Mutational analysis of a minibinder designed against ribonuclease VapC

The target is the bacterial ribonuclease VapC, with the sequence: MAVSVFLDTSVLLAGLVDFGPRSAPAQSLLHAVAEKRVRDATTAWHCCLEFFSVATRLPPEYRVSPSDAAVLLREEVFSRMAVHDLPATDRMAMLQAAARDGIAGGRIYDAHIAEVARAADANVVVTDNRRHFLSALRHGMRVETPDEFVAGLRNKRS

The starting design is an 88-residue minibinder: SRFEELLEIFESKLEKNGVNEITEEQTKRFIADLVSKYERIKEEGDEFSEFLLRIFLHNFFRATLGKGLDEVFTEDDVEEIYDFLESN

In silico complex, binder last:
């Protein structure tokens, strides 16, 4: 496929750990990845760590055991999409850019994830947290919600 | 084969529960993927828990029907699928 799609933590969580009807677009997206209708899906190693952390601490009705979380990541993420880390040569440049933009606290992790998407040459970032990816827009990546992205798949499907 | 037997069980349960919105192709792909995941999990020495089965079923029904597992299959349906997967 010509389009490289980056999926952030919010998509992994909603797509793998259903939170009700609102999760349906993320689940449709991961289903499309599983069926190879989206062939160039990517995510960040950091997003996998965040998935593991959040999923294992959810309220009891949603809580995923550590062993199940690892299996889900292997079977639904690592086996189906490219998992990227920030190249070593980009790390100091990312921190310097964050400093220039006044990024502080936990927002540094959002900046990190956005830079992984850029370094992986993603065309679109899919997220429920559009505000976290403002830098992606400046680098020419589109930022879409799962609902927006899935709607686009229907128009391109043959 | 194990794939064909599970597919037959799954299709029978879809029919029993009045589900006709899922295509035969979608069902075949899901069942093939489920069998493959089961085999790989066992090869790695991991446990294939009923919790994982419920997640895979739930996500499939949410993606294809917009419904959760509890809206489509009974507990007995899930147990029968699980028992089949765990059988010789």
């Amino acid at each position: 496929m010509a389009v490289s799609v980056f999926l952030d933590t919010s998509v992994l969580l909603a797509g793998l750990v259903d939170f009700g009807p609102r999760s349906a677009p993320a689940q449709s997206l991961l289903h499309a990845v599983a069926e190879k209708r989206v062939r160039d899906a990517t995510t960040a190693w950091h997003c996998c760590l965040e998935f593991f952390s959040v999923a294992t601490r959810l309220p009891p009705e949603y809580r995923v055991s550590p062993s199940d979380a690892a299996v889900l990541l292997r079977e639904e993420v690592f086996s189906r999409m490219a998992v990227h880390d920030l190249p070593a040569t980009d790390r100091m440049a990312m921190l310097q850019a964050a400093a220039r933009d006044g990024i502080a606290g936990g927002r540094i992790y959002d900046a990190h994830i956005a830079e992984v998407a850029r370094a992986a040459d993603a065309n679109v970032v899919v997220t429920d947290n559009r505000r976290h990816f403002l830098s992606a827009l400046r680098h020419g990546m589109r930022v879409e919600t799962p609902d927006e992205f899935v709607a686009g798949l229907r128009n391109k499907r043959s | 084969s194990r794939f064909e037997e599970l597919l037959e069980i799954f299709e029978s349960k879809l029919e029993k529960n009045g589900v006709n919105e899922i295509t035969e192709e979608q069902t075949k792909r899901f069942i093939a993927d489920l069998v493959s995941k089961y085999e790989r999990i066992k090869e790695e020495g991991d446990e294939f828990s009923e919790f994982l089965l419920r997640i895979f079923l739930h996500n499939f029904f949410r993606a294809t029907l917009g419904k959760g597992l509890d809206e489509v299959f009974t507990e007995d349906d899930v147990e029968e699928i699980y028992d089949f997967l765990e059988s010789n």

All structures and effects described here come from computation, and none was measured by experiment.

The first candidate carries R29->K + L52->F. In the binder, R29 of helix 2 only grazes the target's E35, while L52 of helix 3 rests against the target's D68, V71 and L72. The candidate is a poorer predicted binder than the starting design, which remains the working design. The complex cannot be modelled reliably. An aromatic ring may fit badly in the leucine's place, although the two mutations are not separated.

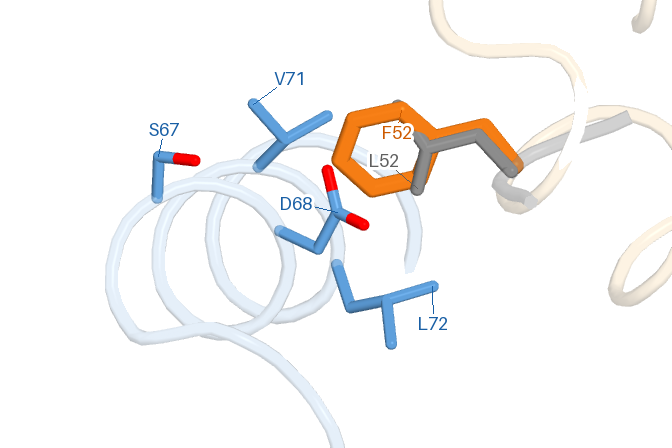
L52->F, laid onto the earlier pose, near target residues S67, D68, V71 and L72, with the old side chain gray, the new one orange and the target's residues blue. The close-ups each come from a single predicted structure, whose polar contacts are dashed; the text goes by what most predictions agree on, which may be fewer bonds.

E44->W replaces a helix 2 glutamate that lies against the target's R74. Predicted binding is reduced, and the mutation is dropped. The binder's placement becomes uncertain, so the tryptophan's contacts are unknown. Its rigid bulk may suit this site less well than a flexible, polar side chain.

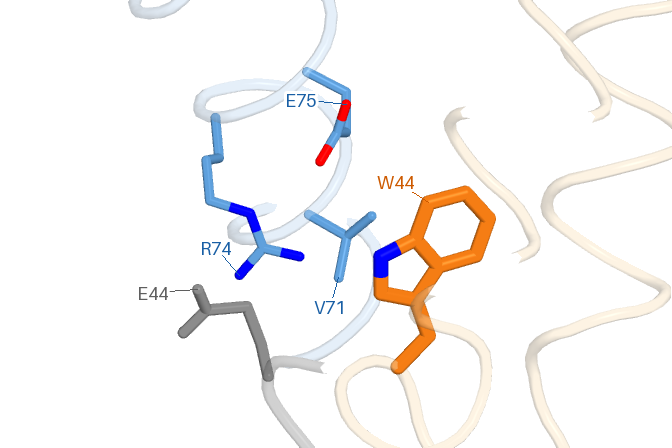
E44->W, laid onto the earlier pose, with target residues V71, R74 and E75.

I41->E alters the helix 2 residue that covers the target's V71. The change is computed to be unfavorable and is not kept. No dependable binding mode emerges, plausibly because a carboxylate now faces a nonpolar side chain, with the target's acidic E75 nearby.

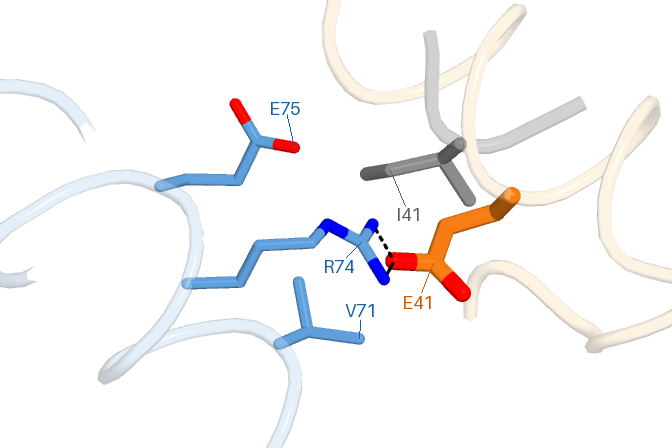
I41->E with target residues V71, R74 and E75.

D46->E lengthens a residue in the loop between binder helices 2 and 3, where the aspartate touches the target's V71 and forms a salt bridge with its R74. This candidate is a much better predicted binder and becomes the working design. E46 keeps the salt bridge but leaves V71. Elsewhere, binder N59 gains contact with target L16, while binder E44 and F51 draw away from target R74 and D68, respectively. The extra methylene may let the charges pair without holding a carboxylate against the valine.

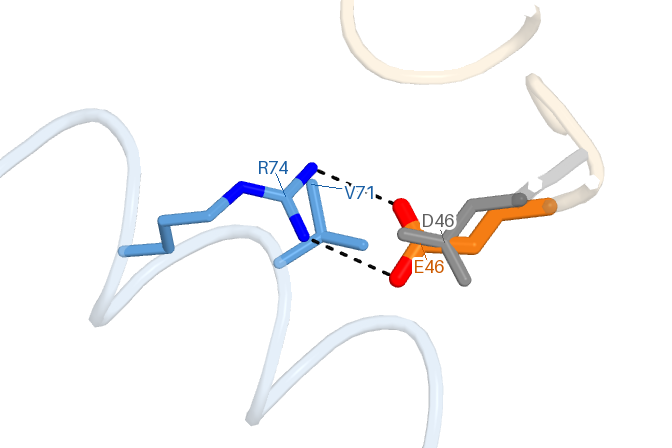
D46->E with target residues V71 and R74.

A63->T enlarges a helix 3 residue that sits against the target's H31. Predicted binding is reduced, so the alanine stays. The threonine reaches the target's Q27 as well as H31, but binder N59 loses target L16 and binder F60 loses H31. A branched side chain may nudge the helix out of position, at the expense of its neighbors.

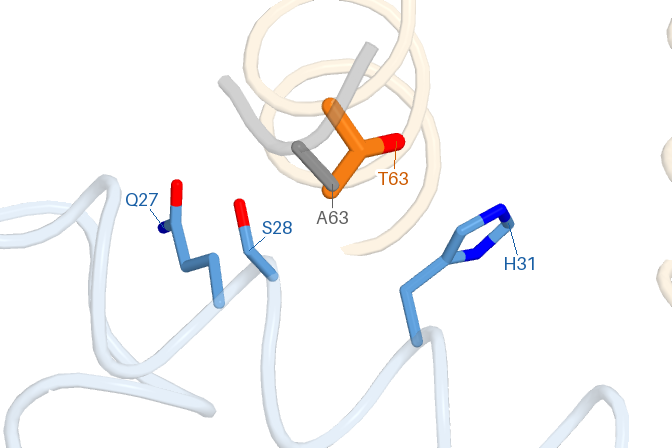
A63->T with target residues Q27, S28 and H31.

The next candidate combines Q26->I + F56->V + F60->Y + A63->F. Binder Q26, in helix 2, makes marginal contact with target E35. On helix 3, F56 lies across target L72 and E76, and F60 and A63 both meet target H31. The set is computed to be strongly unfavorable and is discarded. With no trustworthy model of the complex, lost nonpolar surface at 56 and crowding near H31 are possible causes, but neither is isolated.

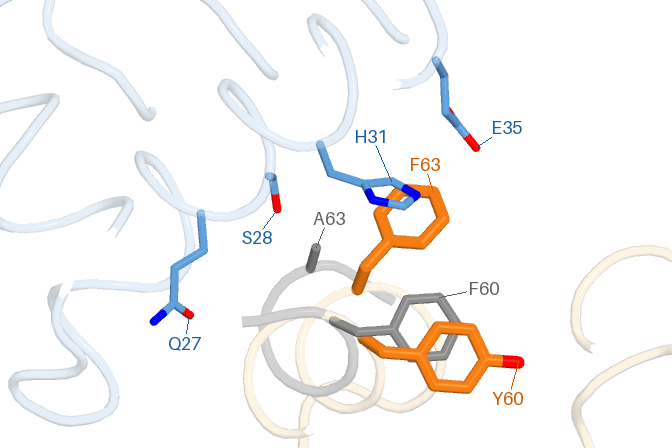
A63->F and F60->Y with target residues Q27, S28, H31 and E35.

L52->K puts a charge in place of the leucine that contacts the target's D68, V71 and L72. Predicted binding falls sharply, and the leucine is retained. The binder no longer adopts a well-defined position. Although lysine could in principle pair with D68, the site probably needs a nonpolar group of leucine's shape against V71 and L72.

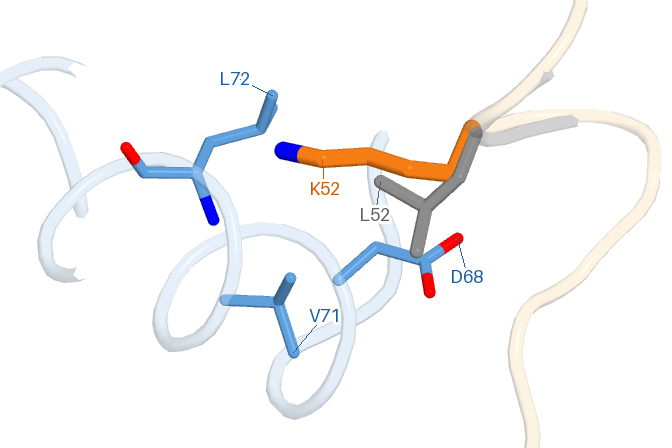
L52->K, laid onto the earlier pose, with target residues D68, V71 and L72.

K37->A + L52->M + F60->M + R62->K spans binder helices 2 and 3. K37 touches the target's E75 and forms a salt bridge with E76, close to the like-charged R80. L52 covers the target patch around V71, and F60 meets target H31. R62 now donates a hydrogen bond to the backbone of target F19 and touches A24 and Q27. The result is a far poorer predicted binder and is not carried forward. Its complex is too uncertain to interpret, and the loss may reflect the missing salt bridge, the altered nonpolar shapes or several changes together.

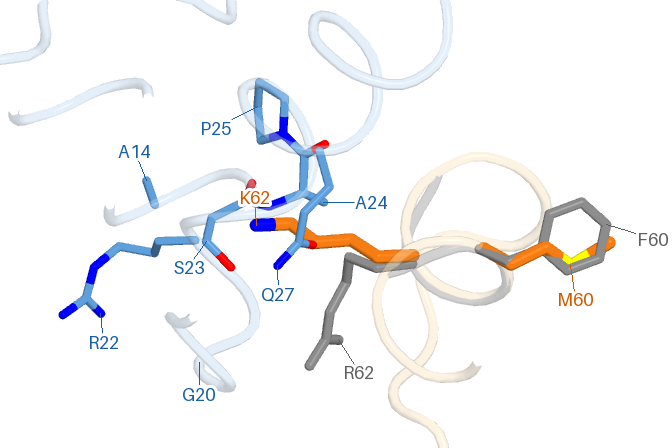
R62->K and F60->M, laid onto the earlier pose, with target residues including G20, A24 and Q27.

D33->E extends a helix 2 aspartate that forms a salt bridge with the target's R80 while lying near its acidic E76. Predicted binding is greatly reduced, and D33 stays. The glutamate still pairs with R80, and binder F51 regains target D68, but binder R40, N59 and F60 lose contact with target E75, L16 and H31, respectively. The longer side chain may preserve its bridge only by shifting the binder. The same substitution can thus have opposite predicted effects at positions 33 and 46.

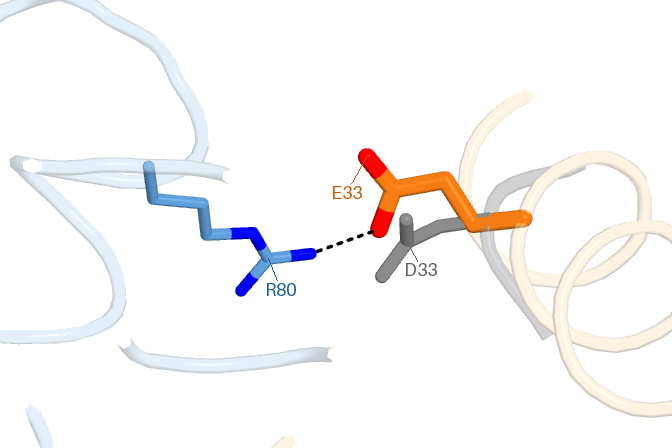
D33->E with target residue R80.

E46->D + L52->F shortens the loop residue paired with the target's R74 and places a ring where leucine meets its D68, V71 and L72. The pair is computed to be highly unfavorable, leaving the working design as it is. No reliable complex is obtained. Reversing the earlier gain at 46 probably contributes, and phenylalanine at 52 has now appeared in two poorer candidates, though never alone.

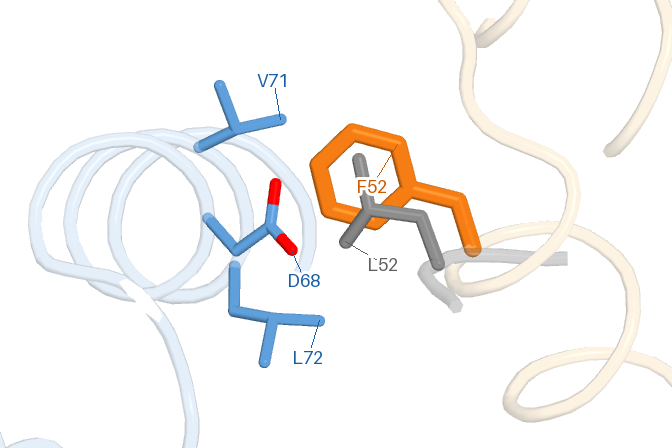
L52->F with target residues D68, V71 and L72.

E44->R + R62->K changes a binder glutamate that now only brushes the target's R74, together with the arginine that contacts the target's F19 backbone, A24 and Q27. Predicted binding is improved, and both mutations enter the working design. R44 lies against R74 despite their like charges. K62 hydrogen-bonds to the backbone of target G20 and still touches Q27, which binder A63 now reaches too, while binder R40 loses its close fit with target E75. Arginines can stack, and binder E46 may offset the repulsion, but the gain cannot be assigned to either mutation.

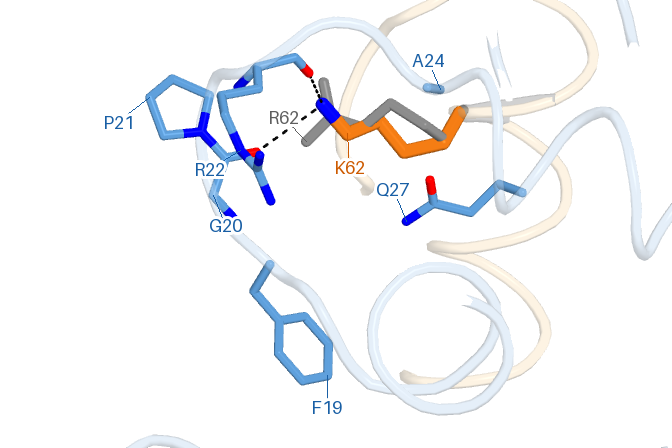
R62->K with target residues F19, G20, A24 and Q27.

N59->Q + K62->R lengthens two helix 3 side chains. N59 hydrogen-bonds to the backbone of the target's L16 and touches L16 and Q27, while K62 engages the G20 backbone and Q27. This is a much poorer predicted binder, and it is set aside. Q59 bonds to the backbone of target G15 instead, and binder A63 loses Q27. R62 spreads over target D18, G20, P21, A24 and Q27, forming a salt bridge with D18. Those additions do not explain the decline, though the loss of the L16 contacts might.

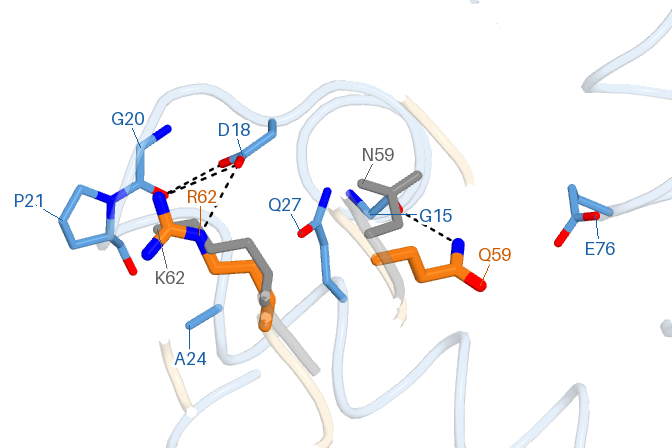
K62->R and N59->Q with target residues G15, D18, G20, P21, A24 and Q27.

E50->F + H58->K + N59->Q + K62->R repeats that pair with two further mutations in helix 3. Binder E50 has no persistent target contact and H58 rests on target F19, while N59 and K62 bond to the backbone at target L16 and G20. The combination is computed to be favorable and is adopted as the working design. F50 likewise makes no lasting contact, and K58 lies against target D18. R62 makes the same contacts as in the preceding candidate and A63 again loses Q27, but Q59 now bonds to the L16 backbone. The reversal must come from E50->F, H58->K or both in this setting. Lysine may complement the acidic D18 and help seat the helix so that Q59 reaches L16.

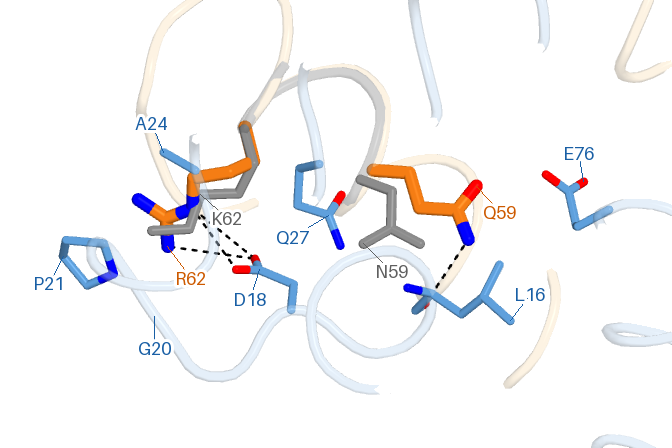
K62->R and N59->Q with target residues L16, D18, G20, P21, A24 and Q27.

T64->N alters a helix 3 residue at the fringe of the target's H31. Predicted binding is essentially unchanged, and the threonine is kept. N64 hydrogen-bonds to H31, and binder K58 gains a bond to the backbone of target D18. Such bonds may bring little benefit where water can satisfy the same groups.

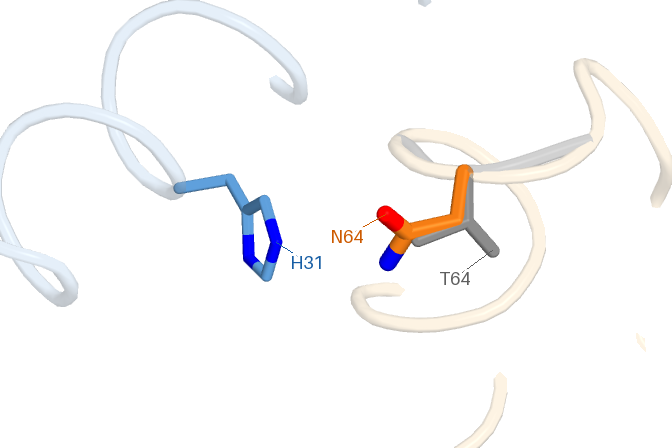
T64->N with target residue H31.

D33->K reverses the charge of the binder aspartate that pairs with the target's R80 near E76. The mutation is computed to be very unfavorable and is rejected. K33 bonds to the backbone of target A34 in place of the salt bridge. Binder K37 loses contact with target E75, and binder R62 no longer lies snugly against target D18 and P21. Together with the glutamate variant, this suggests that the position needs both a negative charge and a short reach.

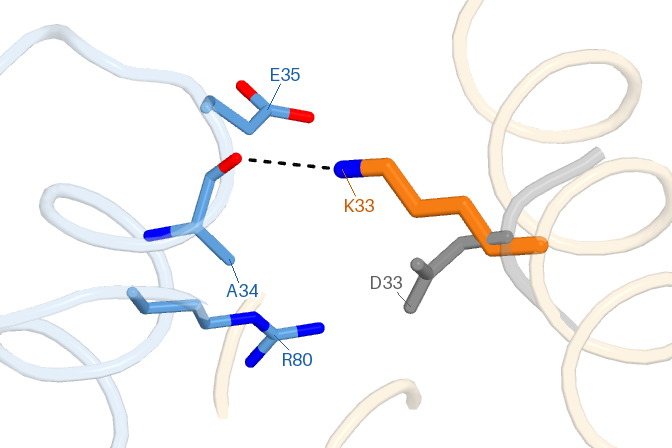
D33->K with target residues A34, E35 and R80.

R62->H replaces the arginine that extends over the target's D18, G20, P21, A24 and Q27. Predicted binding drops steeply, so R62 remains. The histidine contacts and hydrogen-bonds only to Q27, the salt bridge with D18 disappears, and binder Q59 loses its bond to target L16. Histidine is probably too short and too weakly charged to reach this target loop as arginine and lysine can.

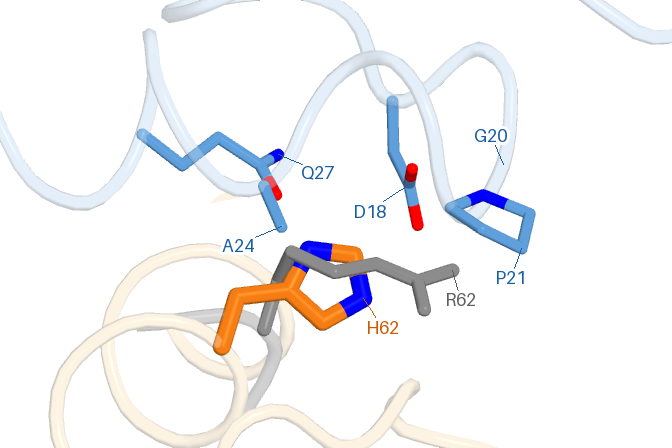
R62->H with target residues D18, G20, P21, A24 and Q27.

V35->A + I41->V trims two helix 2 residues. V35 has no consistent target contact, whereas I41 covers the target's V71. The candidate is about as good a predicted binder as the working design and does not replace it. A35 remains out of contact, V41 still meets V71, and binder R40 regains its fit with target E75. Given the earlier glutamate result, nonpolar character seems to matter more at 41 than exact size.

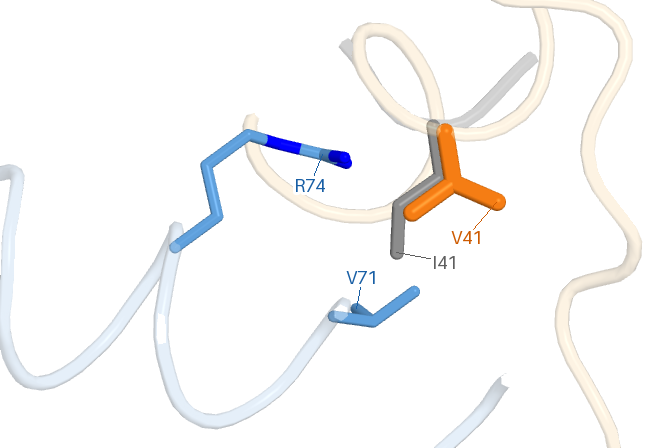
I41->V with target residues V71 and R74.

The best design overall therefore differs from the start by E44->R + D46->E + E50->F + H58->K + N59->Q, with arginine restored at 62. It is a far better predicted binder than the starting design, and its interface is modelled with confidence.

Its sequence is: SRFEELLEIFESKLEKNGVNEITEEQTKRFIADLVSKYERIKERGEEFSFFLLRIFLKQFFRATLGKGLDEVFTEDDVEEIYDFLESN

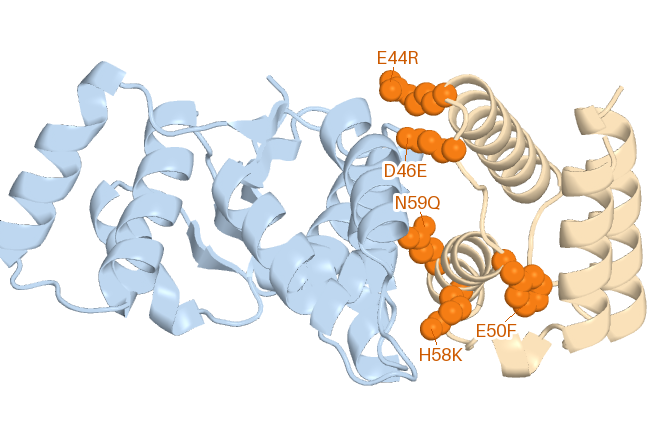
The final complex, with the target pale blue, the binder pale orange and the side chains that differ from the start as orange spheres.

For this target, the predictions favor nonpolar cover over V71 and L72, supplied by binder I41, L52, I55 and F56. Leucine is preferred at 52 and valine appears tolerated at 41, but charges are best avoided at both. Around this patch, they favor acids of the appropriate length: aspartate at binder position 33 for target R80, and glutamate at 46 for target R74. Binder K37 and R40 pair with target E76 and E75, though neither was tested alone. Position 44 accepts glutamate or arginine more readily than tryptophan.

At the target's L16 to Q27 region, the predictions favor a long, basic side chain at binder position 62 rather than histidine, and an amide at 59 that reaches the L16 backbone. Q59 with R62 is favorable only in the company of F50 and K58. Beside target H31, the favored binder keeps F60 and a small residue at 63, and an added hydrogen bond from position 64 brings no predicted gain.